The target is a lipoprotein from Planctomycetia.

Target sequence: MKVRRIVRSSWAVALVAAAWGAAGCGDAAPSPTDPAASRVHLAAALDAWKAGGAQADLSAKSPPVQVLDRDWQKGTKVTDYRIEGEGQPLGAGVQWPVELTLVNEKGKSAKKRVVYVVNDGDVVSIARQDVDF

Starting binder sequence: DEEFEDEEEDPVEDILYRIAYLIFLLQNILRALFPGSPRARRLYRRLQRLLFQMQRFMDEYRKKKKQQ

This is the structural model for those sequences.
């Protein structure tokens, strides 16, 4: 039998795949985020986190930057990051694997491999794929 | 390293973050499906404003918990 192809992550993937199909074929496709620009935006956001900034401070930038990361939201600090690969288009955005070096309040550090999706535009939107449905 | 990985599961923070993430996905979908639509742009700008407001709220909620 095949087919139970829909799992929890597949809801997000299915929605993105539909948008991807439209974007990938299109003459009338949306303007995708430039991978090089998206990497710069992501690095700037991670540098701000590394410098001890709050996510809310990024809303004052020009253009405003919006970041969703559960560890940053909880107050965890990042001491280093490595943006890997070449960026993969995902809908209107670009997907970036990143290795984070995180430090909690107790001073313990750990490395985490995570994925960010970056969307360029009037607001630069960056979200970590850290939610299961 | 269990202490690092031990994320206290505050249900309020969890649900707010999940809602914010869904709003983020929705704005991306609107950009992808309706490029150049003024109605879609007005909607996703409103979603972006909501997301900033939610993020401020989650920050304030976390800070209040920490003061306790």
């Amino acid at each position: 039998m095949k087919v139970r192809r829909i799992v929890r992550s597949s809801w997000a993937v299915a929605l993105v795949a539909a948008a991807w199909g439209a974007a990938g074929c299109g003459d009338a496709a949306p303007s995708p985020t430039d991978p090089a620009a998206s990497r710069v935006h992501l690095a700037a956001a991670l540098d701000a986190w590394k410098a001890g900034g709050a996510q809310a401070d990024l809303s004052a930038k020009s253009p405003p930057v919006q970041v969703l990361d559960r560890d940053w939201q909880k107050g965890t600090k990042v001491t280093d990051y490595r943006i890997e690969g070449e960026g993969q288009p995902l809908g209107a955005g670009v997907q970036w694997p990143v290795e984070l070096t995180l430090v909690n309040e107790k001073g313990k550090s750990a490395k985490k491999r995570v994925v960010y999706v970056v969307n360029d535009g009037d607001v630069v939107s960056i979200a970590r794929q850290d939610v299961d449905f | 390293d269990e202490e690092f990985e031990d994320e206290e599961e505050d249900p309020v923070e969890d649900i707010l973050y999940r809602i914010a993430y869904l709003i983020f996905l929705l704005q991306n979908i609107l950009r992808a499906l309706f490029p150049g639509s003024p109605r879609a742009r007005r909607l996703y700008r409103r979603l972006q404003r909501l997301l900033f407001q939610m993020q401020r709220f989650m920050d304030e909620y976390r800070k209040k918990k920490k003061q306790q």

Nothing here is measured: all structures and binding effects are computational predictions.

## Variant 1

Q: Does editing the binder with p.Glu3Asn and p.Leu51Gln weaken binding?

A: No, it is predicted to strengthen it. In the binder's opening loop, Asn3 grazes target Lys108, as glutamate did, and also Asn104. On helix 2, Gln51 rests against target Gln66 as leucine did, perhaps suiting that polar neighbour better. Neither edit can be credited alone. Both carry forward into the template, the best design so far.

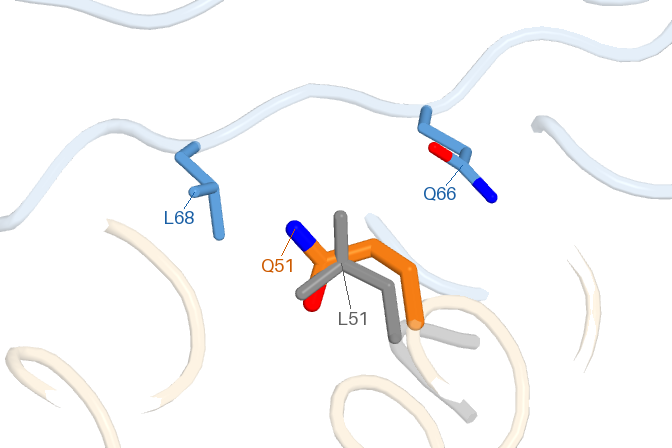
The p.Leu51Gln edit near target Gln66 and Leu68, with the old side chain gray, the new one orange and target residues blue. Dashes in these pictures mark polar contacts in a single prediction; the text counts only contacts that most of the models share.

## Variant 2

Q: Evaluate the effect of p.Glu5Pro and p.Ile29Arg on affinity for the target.

A: Predicted affinity decreases sharply. Proline removes the binder loop's salt bridges to target Lys74 and Lys112, and the binder shifts position. Residue 29, on helix 1, has no lasting target contact before or after, so any harm there is probably indirect. The template stays.

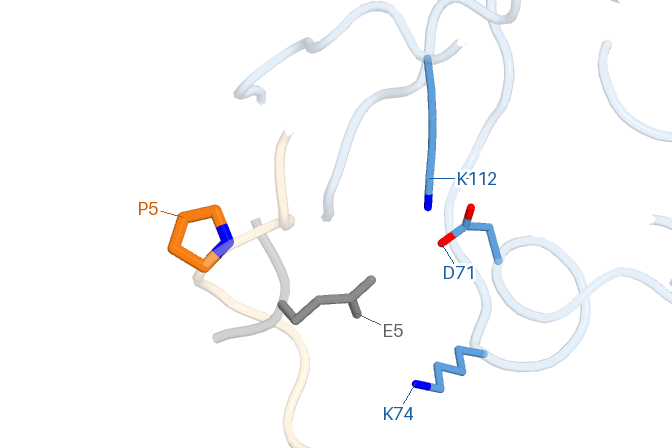
The p.Glu5Pro edit with target Asp71, Lys74 and Lys112.

## Variant 3

Q: What happens to binding with p.Asp14Ala and p.Arg41Tyr?

A: It is predicted to go far down. Alanine on helix 1 cannot keep Asp14's salt bridge to target Arg70, and binder Tyr17 loses a hydrogen bond to the target backbone at Asp69. On helix 2, Tyr41 adds a hydrogen bond to target Asp122, apparently too little to compensate.

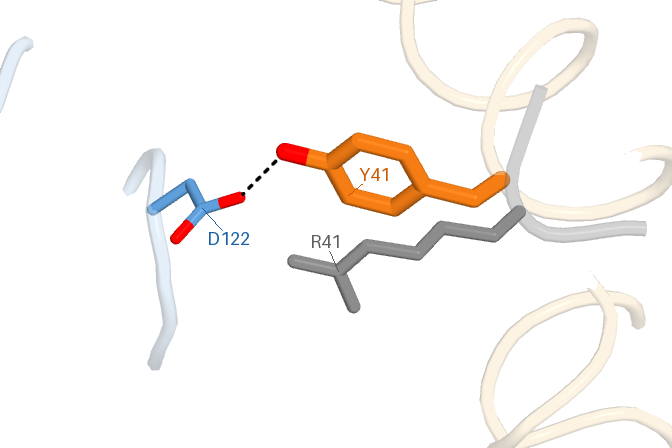
The p.Arg41Tyr edit with target Asp122.

## Variant 4

Q: True or false: p.Asn3Asp with p.Asp14Tyr would boost affinity.

A: False; computed affinity drops steeply. Binder Asp3 gains a salt bridge to target Lys108, but Tyr14 only brushes target Arg70. Although binder Glu9 now pairs with that arginine, the result suggests that the original bridge is hard to replace.

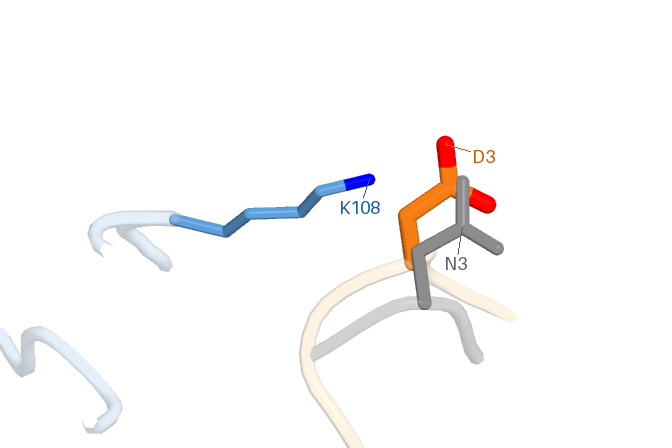
The p.Asn3Asp edit with target Lys108.

## Variant 5

Q: Is the p.Gln48Tyr, p.Arg62Tyr variant a weaker or stronger partner?

A: Apparently neither, by prediction. On helix 2, Tyr48 keeps the hydrogen bond to target Gln66, which uses the binder's backbone, and still touches target Val123. Tyr62 loses arginine's hydrogen bond to the backbone of target Gln73 but lies against Gln73 and Lys74. The template is unchanged.

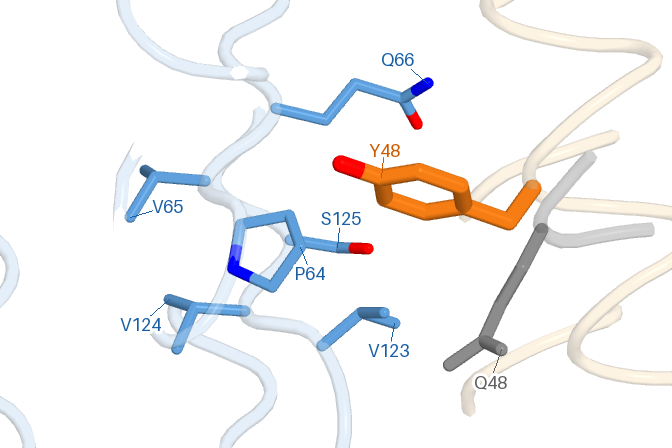
The p.Gln48Tyr edit with target Pro64 to Gln66 and Val123 to Ser125.

## Variant 6

Q: Identify the impact of p.Tyr21Asp and p.Phe52Leu on binding strength.

A: Predicted strength decreases greatly. Tyr21, on helix 1, covers target Ala127, Gln129, Val131 and Phe133; aspartate abandons this largely nonpolar patch for a salt bridge to target Arg8. Phe52, on helix 2, spans target Ser59, Pro64, Val65, Gln66 and Val123, whereas leucine reaches only Ser59. The binder shifts, plausibly because both rings help seat it.

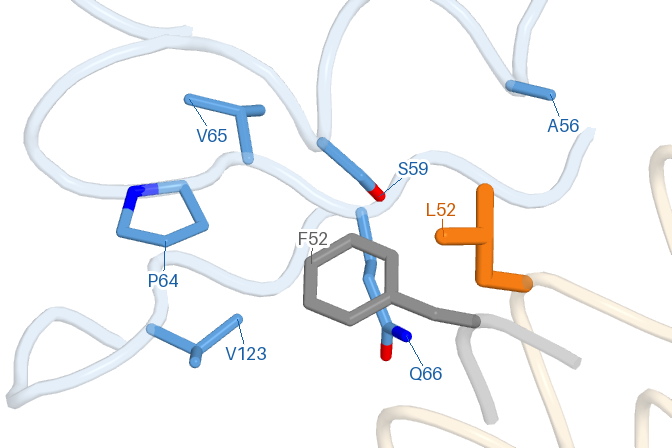
The p.Phe52Leu edit with target Ser59, Pro64, Val65, Gln66 and Val123.

## Variant 7

Q: Does combining p.Ile29Arg with p.Phe52Lys weaken binding?

A: Yes, severely, according to the prediction. The binder cannot be placed reliably, so its new contacts are unknown. Both edits swap a hydrophobic side chain for a charged one, which could disturb the binder's fold at 29 and its fit against the target at 52.

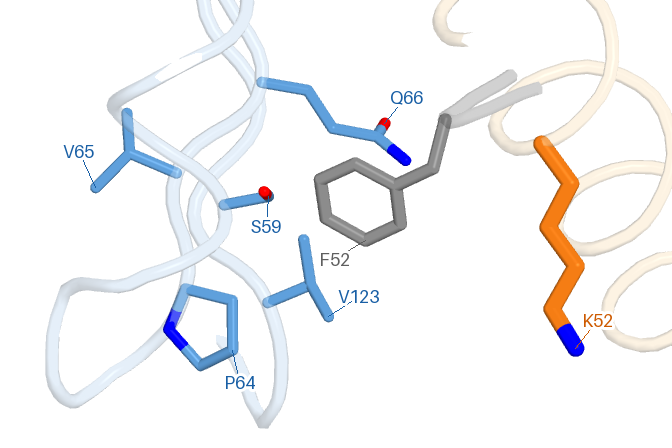
The p.Phe52Lys edit, laid onto the template's pose, with target Ser59, Pro64, Val65, Gln66 and Val123.

## Variant 8

Q: Evaluate the effect of p.Gln55Met and p.Met58Ile on affinity.

A: Modelled affinity decreases a great deal. On helix 2, Met55 touches target Leu68 but cannot keep glutamine's hydrogen bond to the backbone of target Val67. Ile58 still meets target Gln73, though its branched side chain is less suited to a helix. Either change could be responsible.

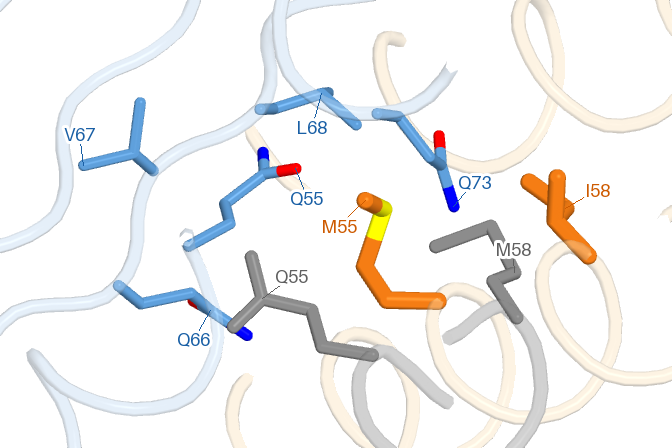
The p.Gln55Met and p.Met58Ile edits with target Gln66, Val67, Leu68 and Gln73.

## Variant 9

Q: What happens to binding with p.Phe24Arg and p.Leu33Phe?

A: It is expected to stay put. On helix 1, Phe24 lies over target Val117, Ser125, Ile126 and Ala127. Arginine touches Leu68 and Ala127 and forms hydrogen bonds to Ser125 and the Ile126 backbone, which may offset losing the ring. Binder Phe33 gives up leucine's faint contact with target Trp20. Neither edit is kept.

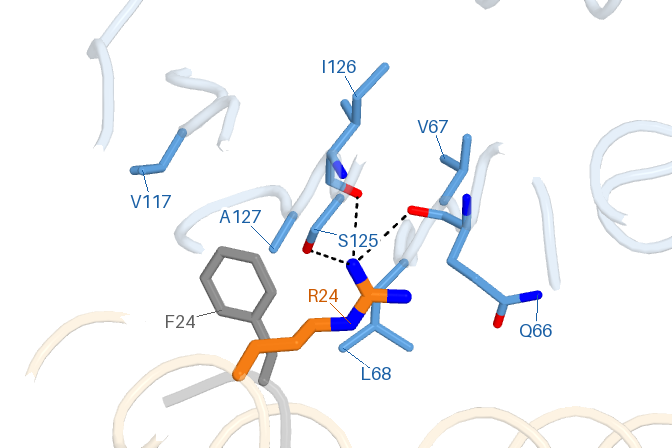
The p.Phe24Arg edit with target Leu68, Val117, Ser125, Ile126 and Ala127.

## Variant 10

Q: True or false: p.Tyr21Phe with p.Phe52Lys would boost affinity.

A: False; predicted affinity goes down. Binder Phe21 keeps tyrosine's contacts, while Lys52 merely skims target Ser59 and Gln66. Lost nonpolar contact at 52 is the more visible explanation, although the missing hydroxyl at 21 may also matter.

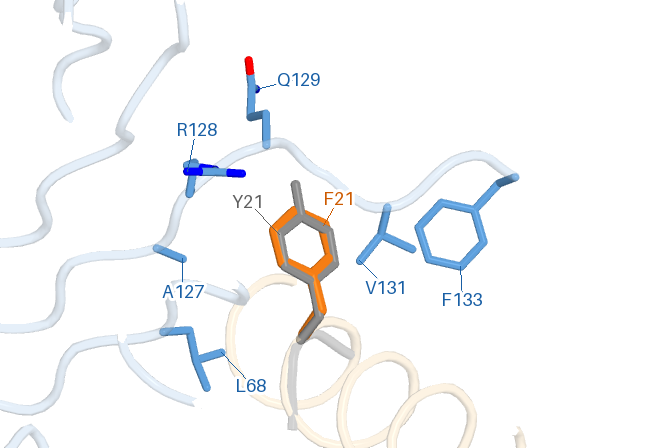
The p.Tyr21Phe edit with target Ala127, Gln129, Val131 and Phe133.

## Variant 11

Q: Is the p.Asp1His, p.Arg62Asn variant a weaker or stronger partner?

A: Weaker, the prediction suggests. Binder residue 1 stays clear of the target. Asn62 retains the hydrogen bond to target Gln73's backbone but no longer lies against Lys74, and the binder shifts. Since tyrosine kept that contact in a variant that held level, a larger side chain may help here.

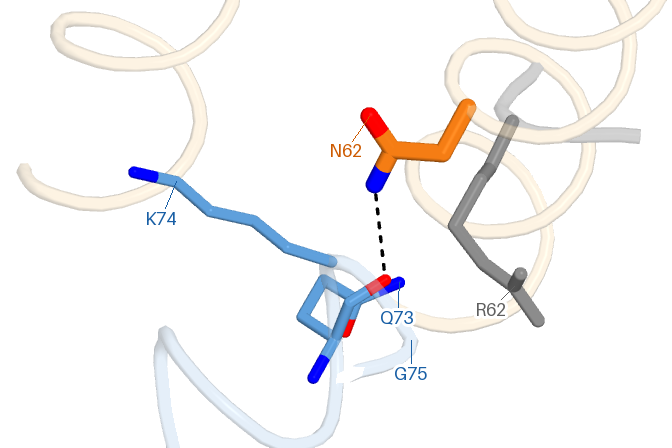
The p.Arg62Asn edit with target Gln73, Lys74 and Gly75.

## Variant 12

Q: Identify the impact of p.Phe4Tyr and p.Arg41Lys on binding strength.

A: Computed strength decreases. Binder Tyr4 keeps contact with target Thr76, Leu102, Asn104 and Ala110, but loses Val103, Lys108, Ser109, Lys112 and a backbone hydrogen bond to Asn104. The added hydroxyl may keep the ring from settling. Binder residue 41 holds no lasting contact either way.

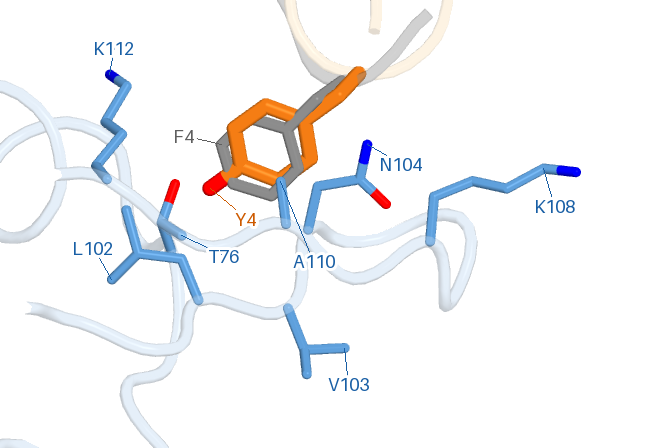
The p.Phe4Tyr edit with target Thr76, Leu102, Asn104, Ala110 and Lys112.

## Variant 13

Q: Does combining p.Asp14Gly with p.Phe52Tyr weaken binding?

A: Yes, a large loss is predicted. Glycine removes the salt bridge to target Arg70 and may loosen helix 1. Binder Tyr52 keeps only target Ser59 among phenylalanine's partners, suggesting little tolerance for a hydroxyl there.

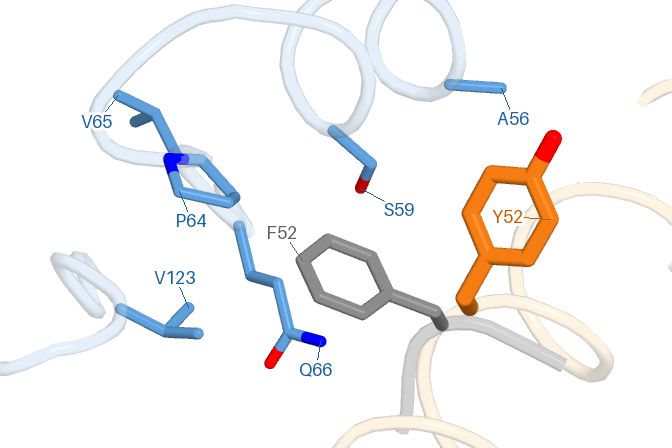
The p.Phe52Tyr edit with target Ser59, Pro64, Val65, Gln66 and Val123.

## Variant 14

Q: Evaluate the effect of p.Tyr21Phe and p.Phe52Tyr on affinity.

A: Predicted affinity decreases. Binder Phe21 keeps target Val131 and Phe133 but trades Ala127 and Gln129 for Leu68. Binder Tyr52 touches only target Ala56 and Ser59. The drop is smaller than when Tyr52 accompanied Gly14, consistent with Asp14 mattering.

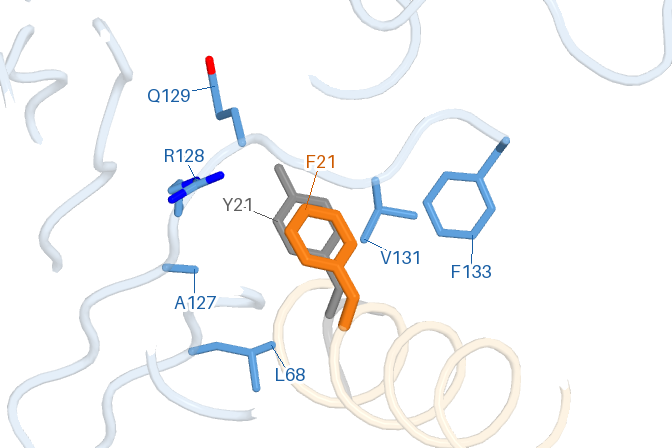
The p.Tyr21Phe edit with target Leu68, Ala127, Gln129, Val131 and Phe133.

## Variant 15

Q: What happens to binding with p.Asp14Glu and p.Leu22Phe?

A: It is predicted to fall a long way. Binder Glu14 preserves the salt bridge to target Arg70, while Phe22, on helix 1, loses leucine's contact with target Phe133. The cause could be that lost contact or glutamate's extra length; keeping the charge at 14 is not enough to protect this pair.

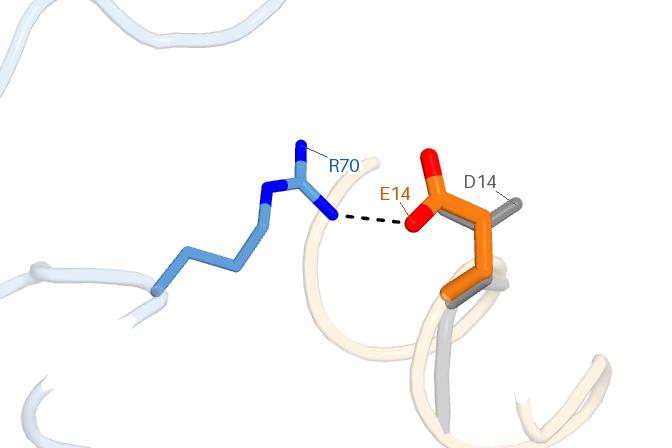
The p.Asp14Glu edit with target Arg70.

## Variant 16

Q: True or false: p.Ile29Glu with p.Arg45Tyr would boost affinity.

A: False; predicted affinity plunges, and no dependable binding position emerges. Neither Ile29 nor helix 2's Arg45 holds a lasting target contact in the template, so contacts do not explain this. A charge of either sign at 29 may upset the binder's own core.

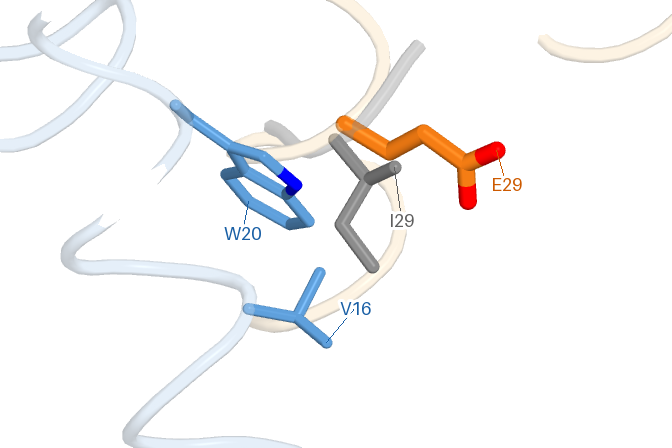
The p.Ile29Glu edit, laid onto the template's pose, with target Val16 and Trp20.

## Variant 17

Q: Is the p.Tyr21Phe, p.Ile29Arg variant a weaker or stronger partner?

A: Much weaker, by prediction, with the binder's placement again uncertain. Other variants carrying Phe21 lose less and stay docked, whereas every variant with a charge at 29 fares very poorly. That points toward Arg29, without isolating it.

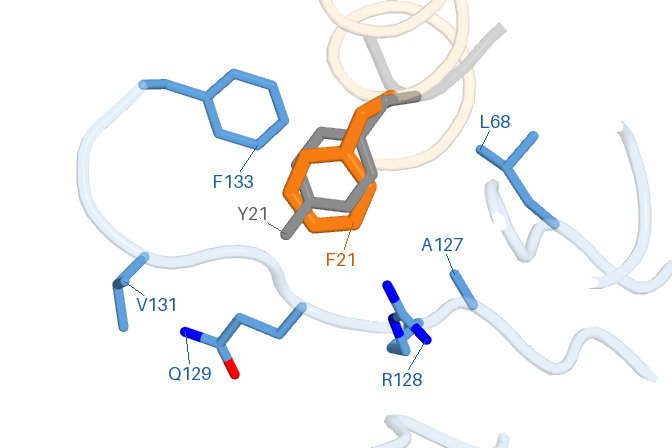
The p.Tyr21Phe edit with target Leu68, Ala127, Gln129, Val131 and Phe133.

## Variant 18

Q: Identify the impact of p.Arg31Lys and p.Asp59Ala on binding strength.

A: Predicted strength increases. On helix 1, Lys31 keeps arginine's contact with target Ala92 and its hydrogen bond to the Asp120 backbone. Ala59 touches target Ala56 more lightly than aspartate did, and may stabilize helix 2. Binder Asn28 gains a hydrogen bond to target Leu90's backbone and contacts with Gly91 and Ala92, though binder Phe52 loses target Pro64 and Val65. The edits cannot be separated, and both join the template.

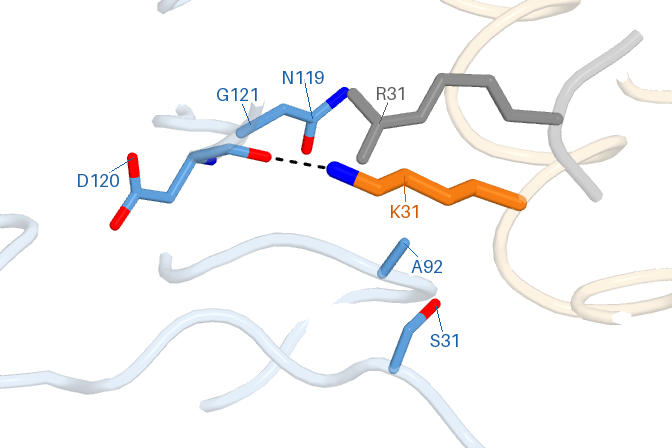
The p.Arg31Lys edit with target Ala92, Asn119, Asp120 and Gly121.

## Variant 19

Q: Does combining p.Tyr21Phe with p.Gln51Phe weaken binding?

A: Yes, predicted binding is far weaker. Binder Phe21 leaves target Val131 and Phe133 for Leu68 and Arg128, while Phe51 adds Leu68 to its Gln66 contact. Binder Tyr17 loses hydrogen bonds to the target backbone at Asp69 and Arg70, perhaps because the two rings crowd the area around Leu68. The template stays.

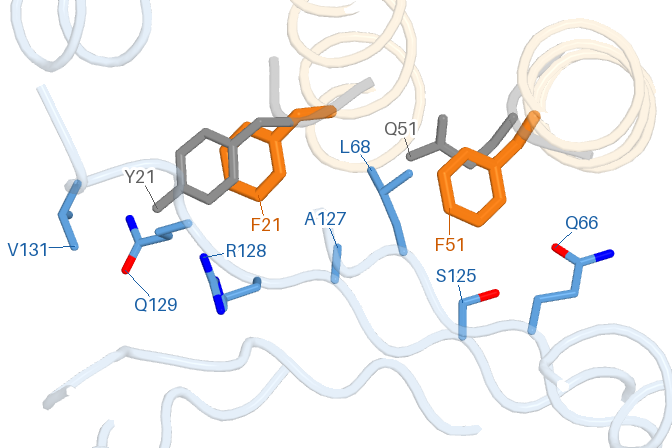
The p.Tyr21Phe and p.Gln51Phe edits with target Gln66, Leu68, Ala127, Arg128, Gln129 and Val131.

## What this target wants

The best design is variant 18, carrying p.Glu3Asn, p.Arg31Lys, p.Leu51Gln and p.Asp59Ala. It is predicted to bind far better than the starting binder, with a confidently modelled interface.

Final binder sequence: DENFEDEEEDPVEDILYRIAYLIFLLQNILKALFPGSPRARRLYRRLQRLQFQMQRFMAEYRKKKKQQ

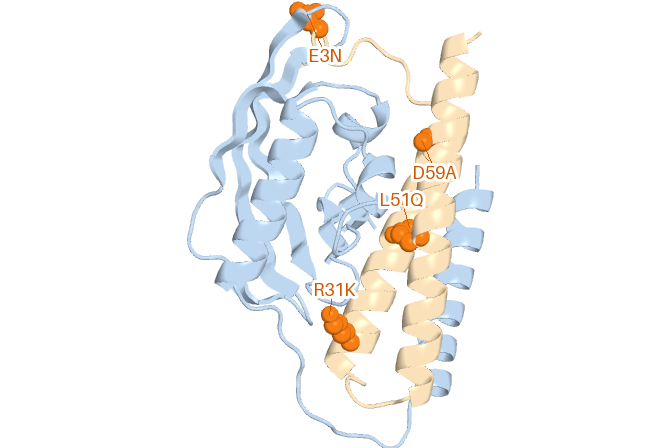
The whole final complex, with the target pale blue, the binder pale orange and side chains that differ from the start as orange spheres.

Because every variant changes two residues, lessons about single positions are inferences. On helix 1, the predictions favor a short acid at 14 facing target Arg70, tyrosine at 21 over Val131 and Phe133, and leucine at 22 beside Phe133. Binder Tyr17 and Asn28, never edited, supply hydrogen bonds to the target backbone around Leu68 to Arg70 and at Leu90 and Ala92, respectively. Lysine suits position 31, near target Asp120.

On helix 2, the predictions favor phenylalanine at 52 against target Ser59, Gln66 and Val123, glutamines at 51 and 55 along the strand holding Gln66 and Val67, alanine at 59, and a large side chain at 62 beside target Lys74. In the opening loop, they favor Phe4 against target Leu102 and Ala110, with acidic Glu5 near Lys112. Binder positions 24 and 48 appear more tolerant.

The predictions argue against adding a hydroxyl to binder Phe4 or Phe52, replacing Asp14 or Tyr21, putting a bulky ring at 51, or placing a charge at 29, even though Ile29 has no lasting contact with the target.